Researcher: The surface our minibinder covers is a glutamate-rich patch of two helices and nearby loops on arsenate reductase from Nevskiaceae.

The target sequence is: MITVYGIKNCDTVQRALARLKDEGIDFRFHDFKSDGLSSEHAAQWIAELGVDAVVNRKGTTWRKLDAQTQAKVAKSEGEAAKVLASHPSLVKRPVIESSQGVTVGFAKGDEDTVLSRLR

The 80-residue binder starts as: SIVEEIIRVLKRFKGKFPPEPRERMERFIRFLEEFGPGGLSPDFIRIMINLSQSLVNNYGHMNLEFKRELERLIRMLRRR

How do they meet?

Modeller: Every structure and effect here is computed from a predicted interface, with nothing measured. The binder's second and third helices lie against the target, mainly along S38 to G50 and E77 to K82. Each mutant is compared with the parent sequence, meaning the best binder so far.

Researcher: If we make F35→W in the binder's second helix, does binding suffer?

Modeller: No, predicted binding improves. F35 rests against target A43, whereas tryptophan also reaches target S39 and E40. The larger ring probably covers this end of the target helix more fully. W35 enters the parent sequence.

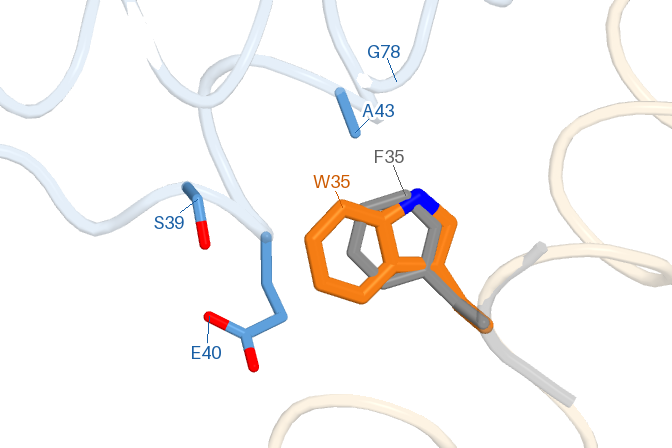
F35→W, with the old side chain in gray, the new one in orange, and target S39, E40, A43 and G78 in blue. These views use one predicted model apiece and draw its polar contacts as dashes; the text follows the consensus of the predictions, so the two can differ.

Researcher: Is the interaction likely to be reinforced by R30→N + N58→Q?

Modeller: No, it is predicted to be undermined. Binder R30 forms a salt bridge with target E77, which asparagine only grazes. Binder Q58 gains a hydrogen bond to the backbone of target Q100. The lost charge pair may outweigh that gain, though the two effects aren't separated.

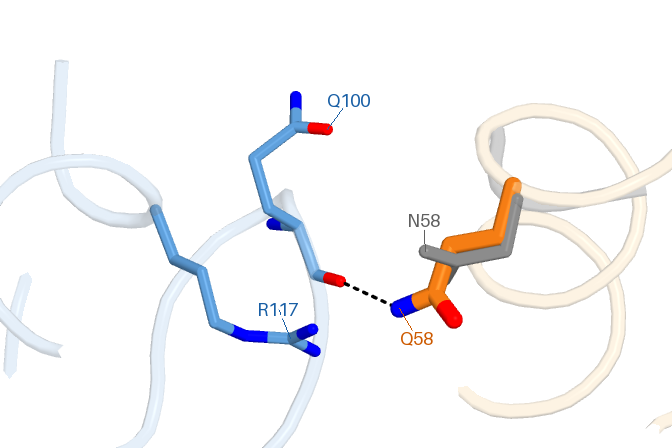
N58→Q beside target Q100 and R117.

Researcher: Is binding worse or better with R27→K?

Modeller: Far worse, in the prediction. From the second helix, binder R27 hydrogen-bonds to the backbone of target I46, A47 and E48 and lies against A47 and G50. The lysine mutant cannot be placed reliably on the target. Positive charge alone seems insufficient here.

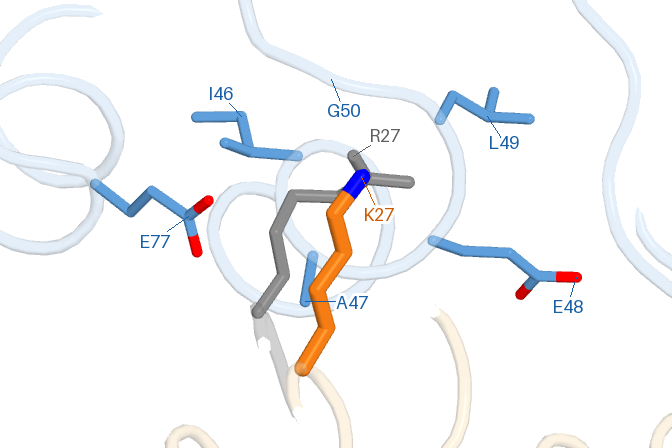
R27→K with target I46 through G50 and E77.

Researcher: Would binding suffer with E34→Y?

Modeller: No, computed binding improves greatly. In the parent sequence, E34 on the second helix hardly reaches target G78 and K82. Tyrosine settles against both and hydrogen-bonds to target E79 and K82. A ring tipped with a hydroxyl plausibly suits this spot by combining packing with polar bonds, while removing a negative charge near an acidic surface. Y34 is carried forward.

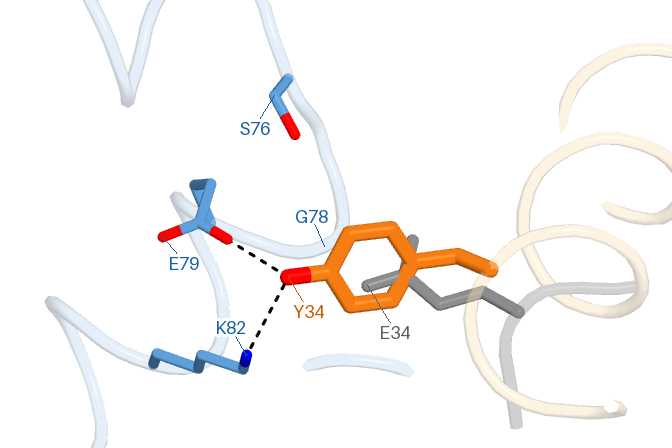
E34→Y beside target S76, G78, E79 and K82.

Researcher: Is I7→K + D43→E likely to reinforce the interaction?

Modeller: Yes, it is predicted to, and both substitutions join the parent sequence. Binder position 7, in the first helix, makes no lasting target contact either way. Nor does D43 in the third helix, but the longer E43 hydrogen-bonds to target S38 and presses against target E40, despite their like charges. Binder N50 also gains a hydrogen bond to target Q44, while binder F31 loses contact with target A47. Glutamate's reach is a plausible explanation, but neither substitution is tested alone.

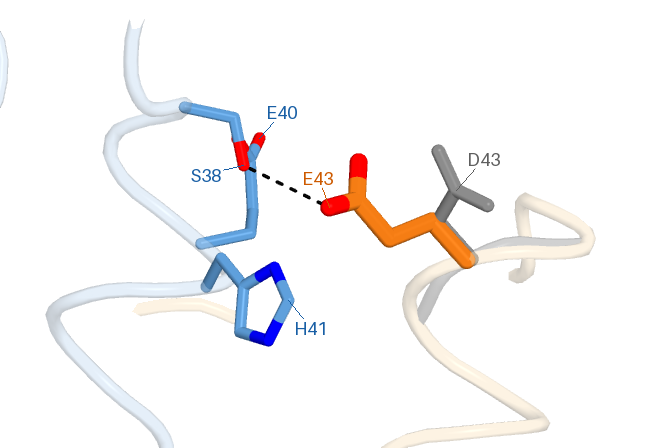
D43→E near target S38, E40 and H41.

Researcher: Does R30→D + N50→M make binding worse or better?

Modeller: Predicted binding is much worse. Aspartate replaces the salt bridge to target E77 with two negative charges close together. Methionine trades the hydrogen bond to target Q44 for packing against target E97. Either could hurt, and new contacts from binder R27 to target E77 and binder R46 to target H41 evidently don't compensate.

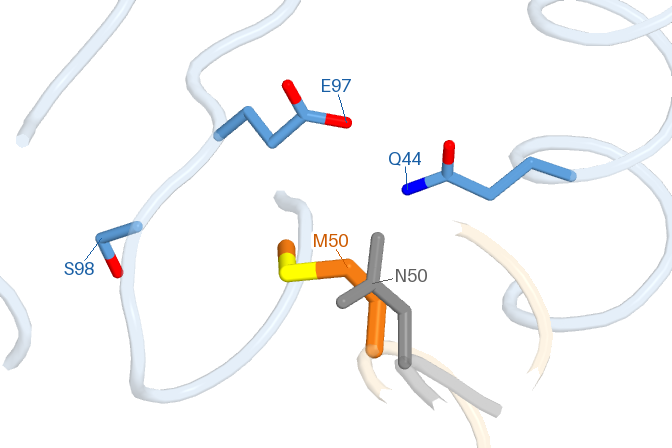
N50→M with target Q44, E97 and S98.

Researcher: If we make W35→N, does binding suffer?

Modeller: Yes, it is expected to suffer badly. In this parent sequence, W35 spans both target helices, touching S39, E40 and A43 on one and G78 and K82 on the other. The small, polar asparagine holds none of them. Binder N57 gains a hydrogen bond to the backbone of target S99, but that seems a poor exchange for the ring.

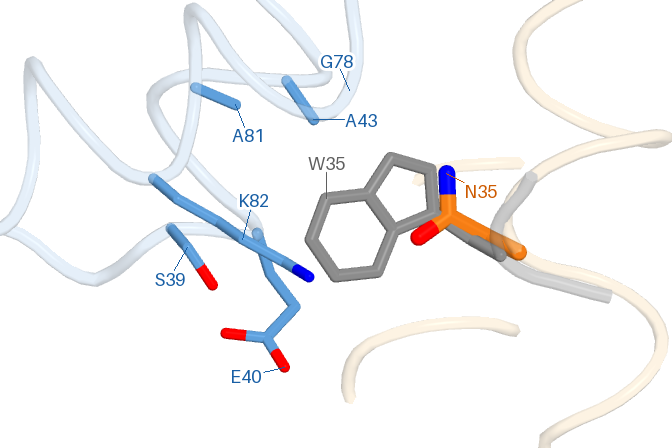
W35→N among target S39, E40, A43, G78, A81 and K82.

Researcher: Is the interaction likely to be strengthened by R8→E + Y34→E?

Modeller: No, the modelled interaction weakens. Binder position 8 has no stable target contact before or after. Returning position 34 to glutamate gives up tyrosine's packing and hydrogen bonds, and binder W35 loses its contact with target K82. That makes position 34 the likelier cause.

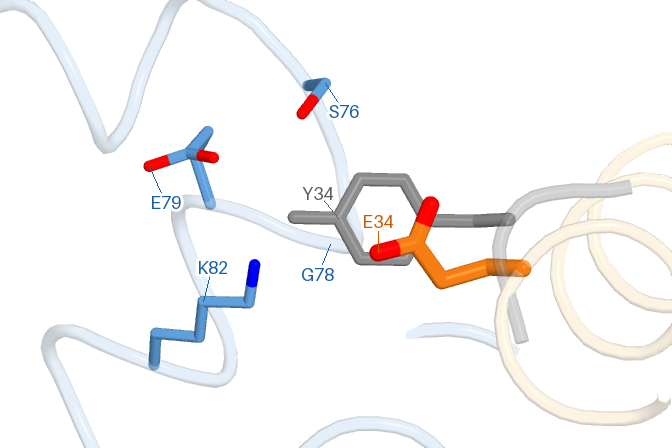
Y34→E beside target S76, G78, E79 and K82.

Researcher: Is binding worse or better with W35→V + E43→S?

Modeller: Far worse, by prediction. Valine keeps none of tryptophan's contacts, and serine loses the hydrogen bond to target S38 and only brushes target E40. Binder Y34, though unchanged, also loses its hold on target E79 and K82. The neighbouring rings may support each other, although a double mutant cannot establish that.

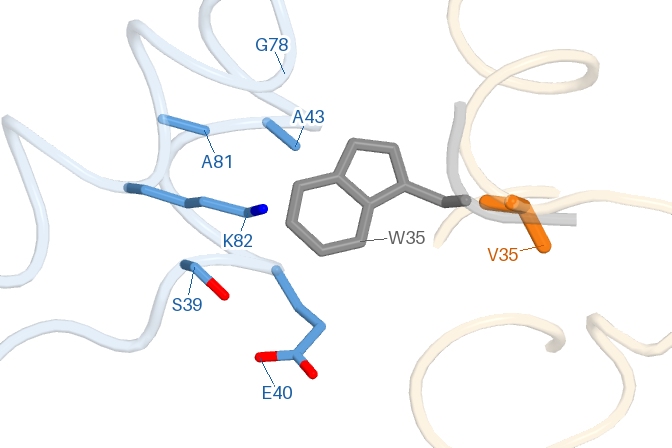
W35→V among target S39, E40, A43, G78, A81 and K82.

Researcher: Would E43→H hurt binding?

Modeller: Yes, computed binding suffers. Histidine still lies against target E40 but lacks the hydrogen bond to target S38, and the bond from binder N50 to target Q44 disappears too. Those bonds may be worth more than relief from the like charges.

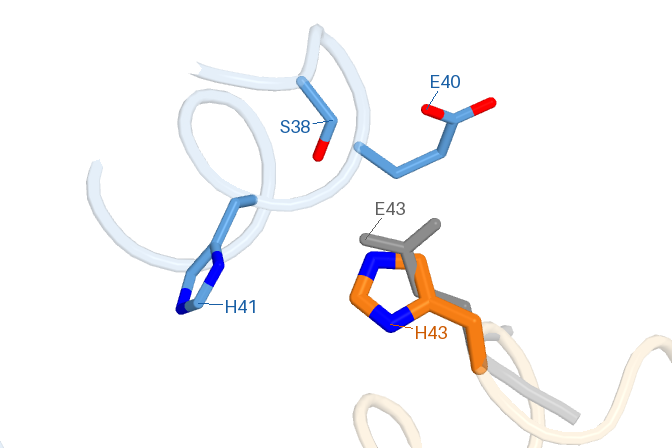
E43→H near target S38, E40 and H41.

Researcher: Is L51→R likely to reinforce the interaction?

Modeller: No, it is predicted to undermine it severely. Binder L51, on the third helix, nestles against target Q44, A47 and E48. The arginine mutant has no dependable bound arrangement, so its contacts are unknown. I infer that a long, charged side chain fits poorly there, even with a glutamate nearby.

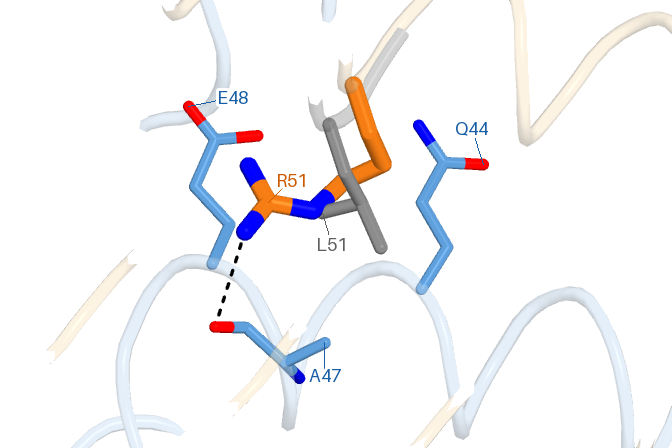
L51→R against target Q44, A47 and E48.

Researcher: Is binding worse or better with Y34→H + L51→R?

Modeller: Much worse in the model. Both original residues pack against the target, and how this mutant would sit is uncertain. Since L51→R alone causes a large predicted loss, this says little about histidine at position 34.

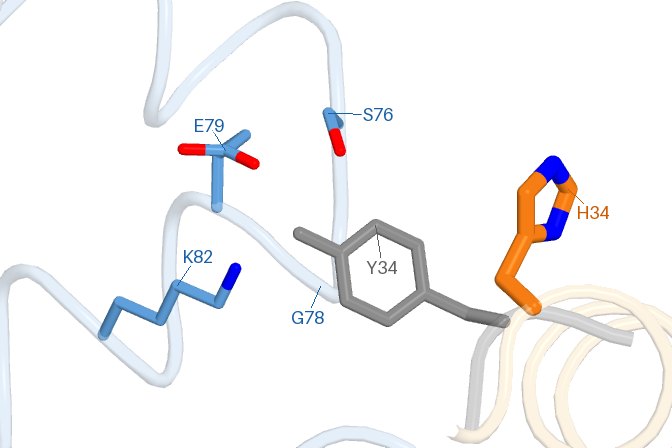
Y34→H, with the mutant laid onto the parent sequence's pose, beside target S76, G78, E79 and K82.

Researcher: If we make R27→K in the current parent sequence, does binding suffer?

Modeller: Yes, predicted binding falls sharply. This time lysine can be placed, and it still touches target A47 and G50, but the hydrogen bonds to the backbone of target I46, A47 and E48 are gone. The end of a helix exposes carbonyl oxygens, and arginine's broad guanidinium group can probably bridge them in a way that lysine's single amine cannot.

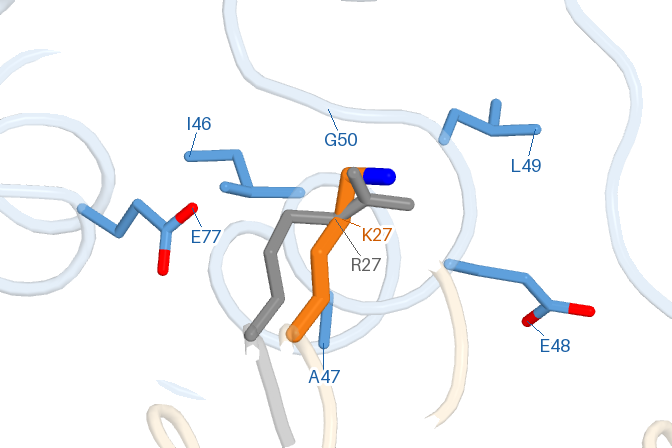
R27→K with target I46 through G50 and E77.

Researcher: Is the interaction likely to be reinforced by W35→R?

Modeller: No, it is expected to be greatly weakened. Arginine forms a salt bridge with target E40 but gives up the packing across both target helices. Together with asparagine and valine, it suggests that this position depends on a broad aromatic face.

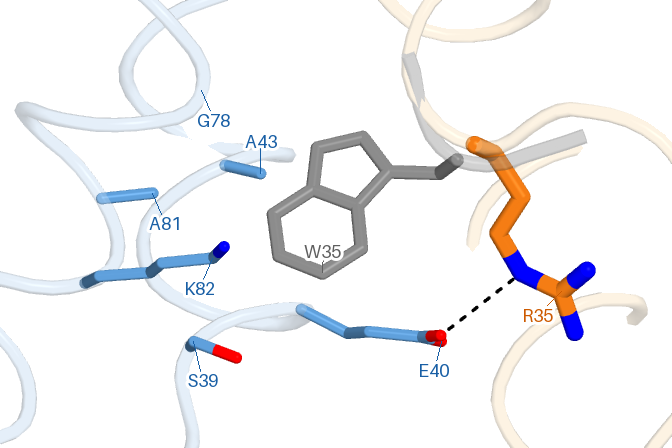
W35→R among target S39, E40, A43, G78, A81 and K82.

Researcher: Does binding get worse or better with Y34→N?

Modeller: It is predicted to get far worse. Tyrosine's contacts with target G78, E79 and K82 vanish, and asparagine finds no stable partner on the target. It can form hydrogen bonds in principle, but is probably too short to make these.

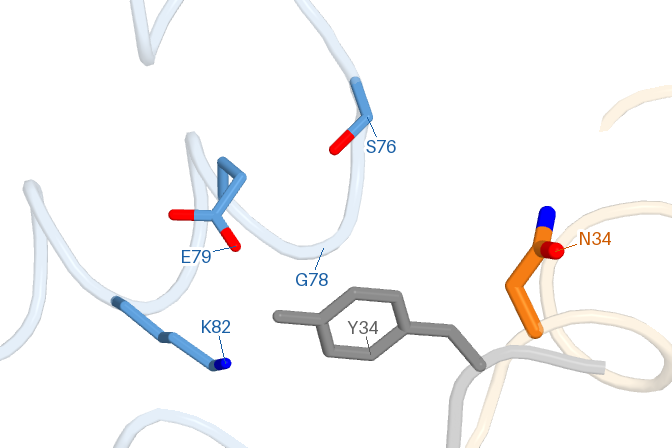
Y34→N beside target S76, G78, E79 and K82.

Researcher: Would binding suffer with R27→F + N57→S?

Modeller: Yes, heavily, according to the prediction, which yields no trustworthy placement. Phenylalanine's side chain cannot donate the hydrogen bonds that R27 makes to the target backbone. Binder N57 only skims target S99, so I suspect position 27, though the pair doesn't isolate it.

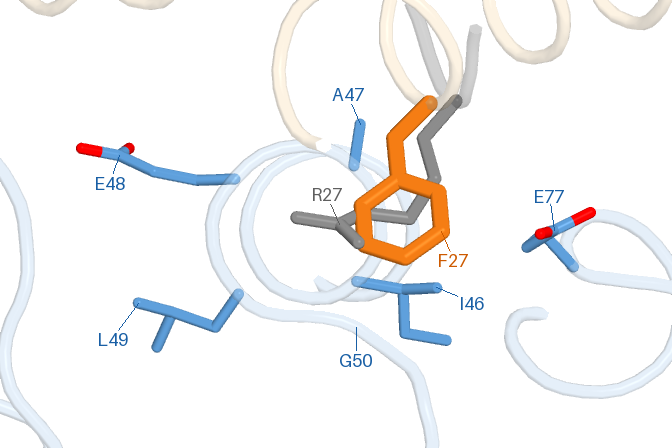
R27→F with target I46 through G50 and E77.

Researcher: Is L51→N + N57→L likely to strengthen the interaction?

Modeller: No, the computed interaction is much weaker. Asparagine loses leucine's packing and scarcely meets target E48, while binder L57 makes no lasting contact. Binder S54 also loses its hydrogen bond to target E48. Some packing appears elsewhere, including binder F28 against target A47, but it apparently cannot replace what L51 supplies.

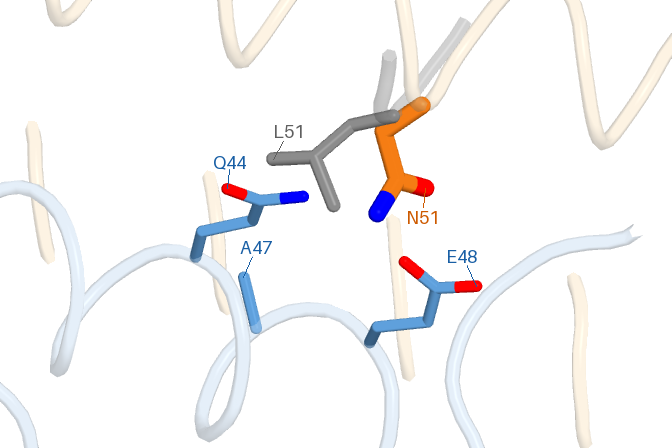
L51→N against target Q44, A47 and E48.

Researcher: Which sequence ranks best overall?

Modeller: The one carrying I7→K + E34→Y + F35→W + D43→E. Its predicted binding is far better than the starting binder's, and its interface is modelled with confidence.

Its sequence is: SIVEEIKRVLKRFKGKFPPEPRERMERFIRFLEYWGPGGLSPEFIRIMINLSQSLVNNYGHMNLEFKRELERLIRMLRRR

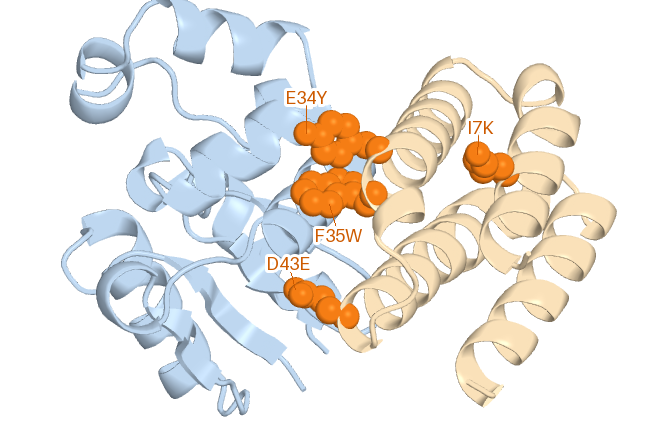
The whole final complex, with the target in pale blue, the binder in pale orange, and side chains that differ from the start as orange spheres.

Researcher: What does this target want from a binder?

Modeller: The predictions favor arginine at binder position 27 to bond with the backbone at the end of a target helix, tyrosine at 34 to pack and hydrogen-bond around target G78, E79 and K82, and tryptophan at 35 to span both helices. At binder position 51 they favor a nonpolar leucine against target Q44, A47 and E48.

They also favor glutamate at binder position 43, reaching target S38. Binder R30, paired with target E77, and binder N50, bonded to target Q44, look useful, though only double mutants test them. Binder R24 and S54 engage target E48, and binder F31 and I47 add packing, but none of these four is varied.

The predictions argue against smaller or charged replacements for binder Y34, W35 and L51, against lysine as a stand-in for R27, and probably against an acid facing target E77. Although this surface is acidic, they favor side chains with the right shape and hydrogen-bond geometry over simply adding positive charge.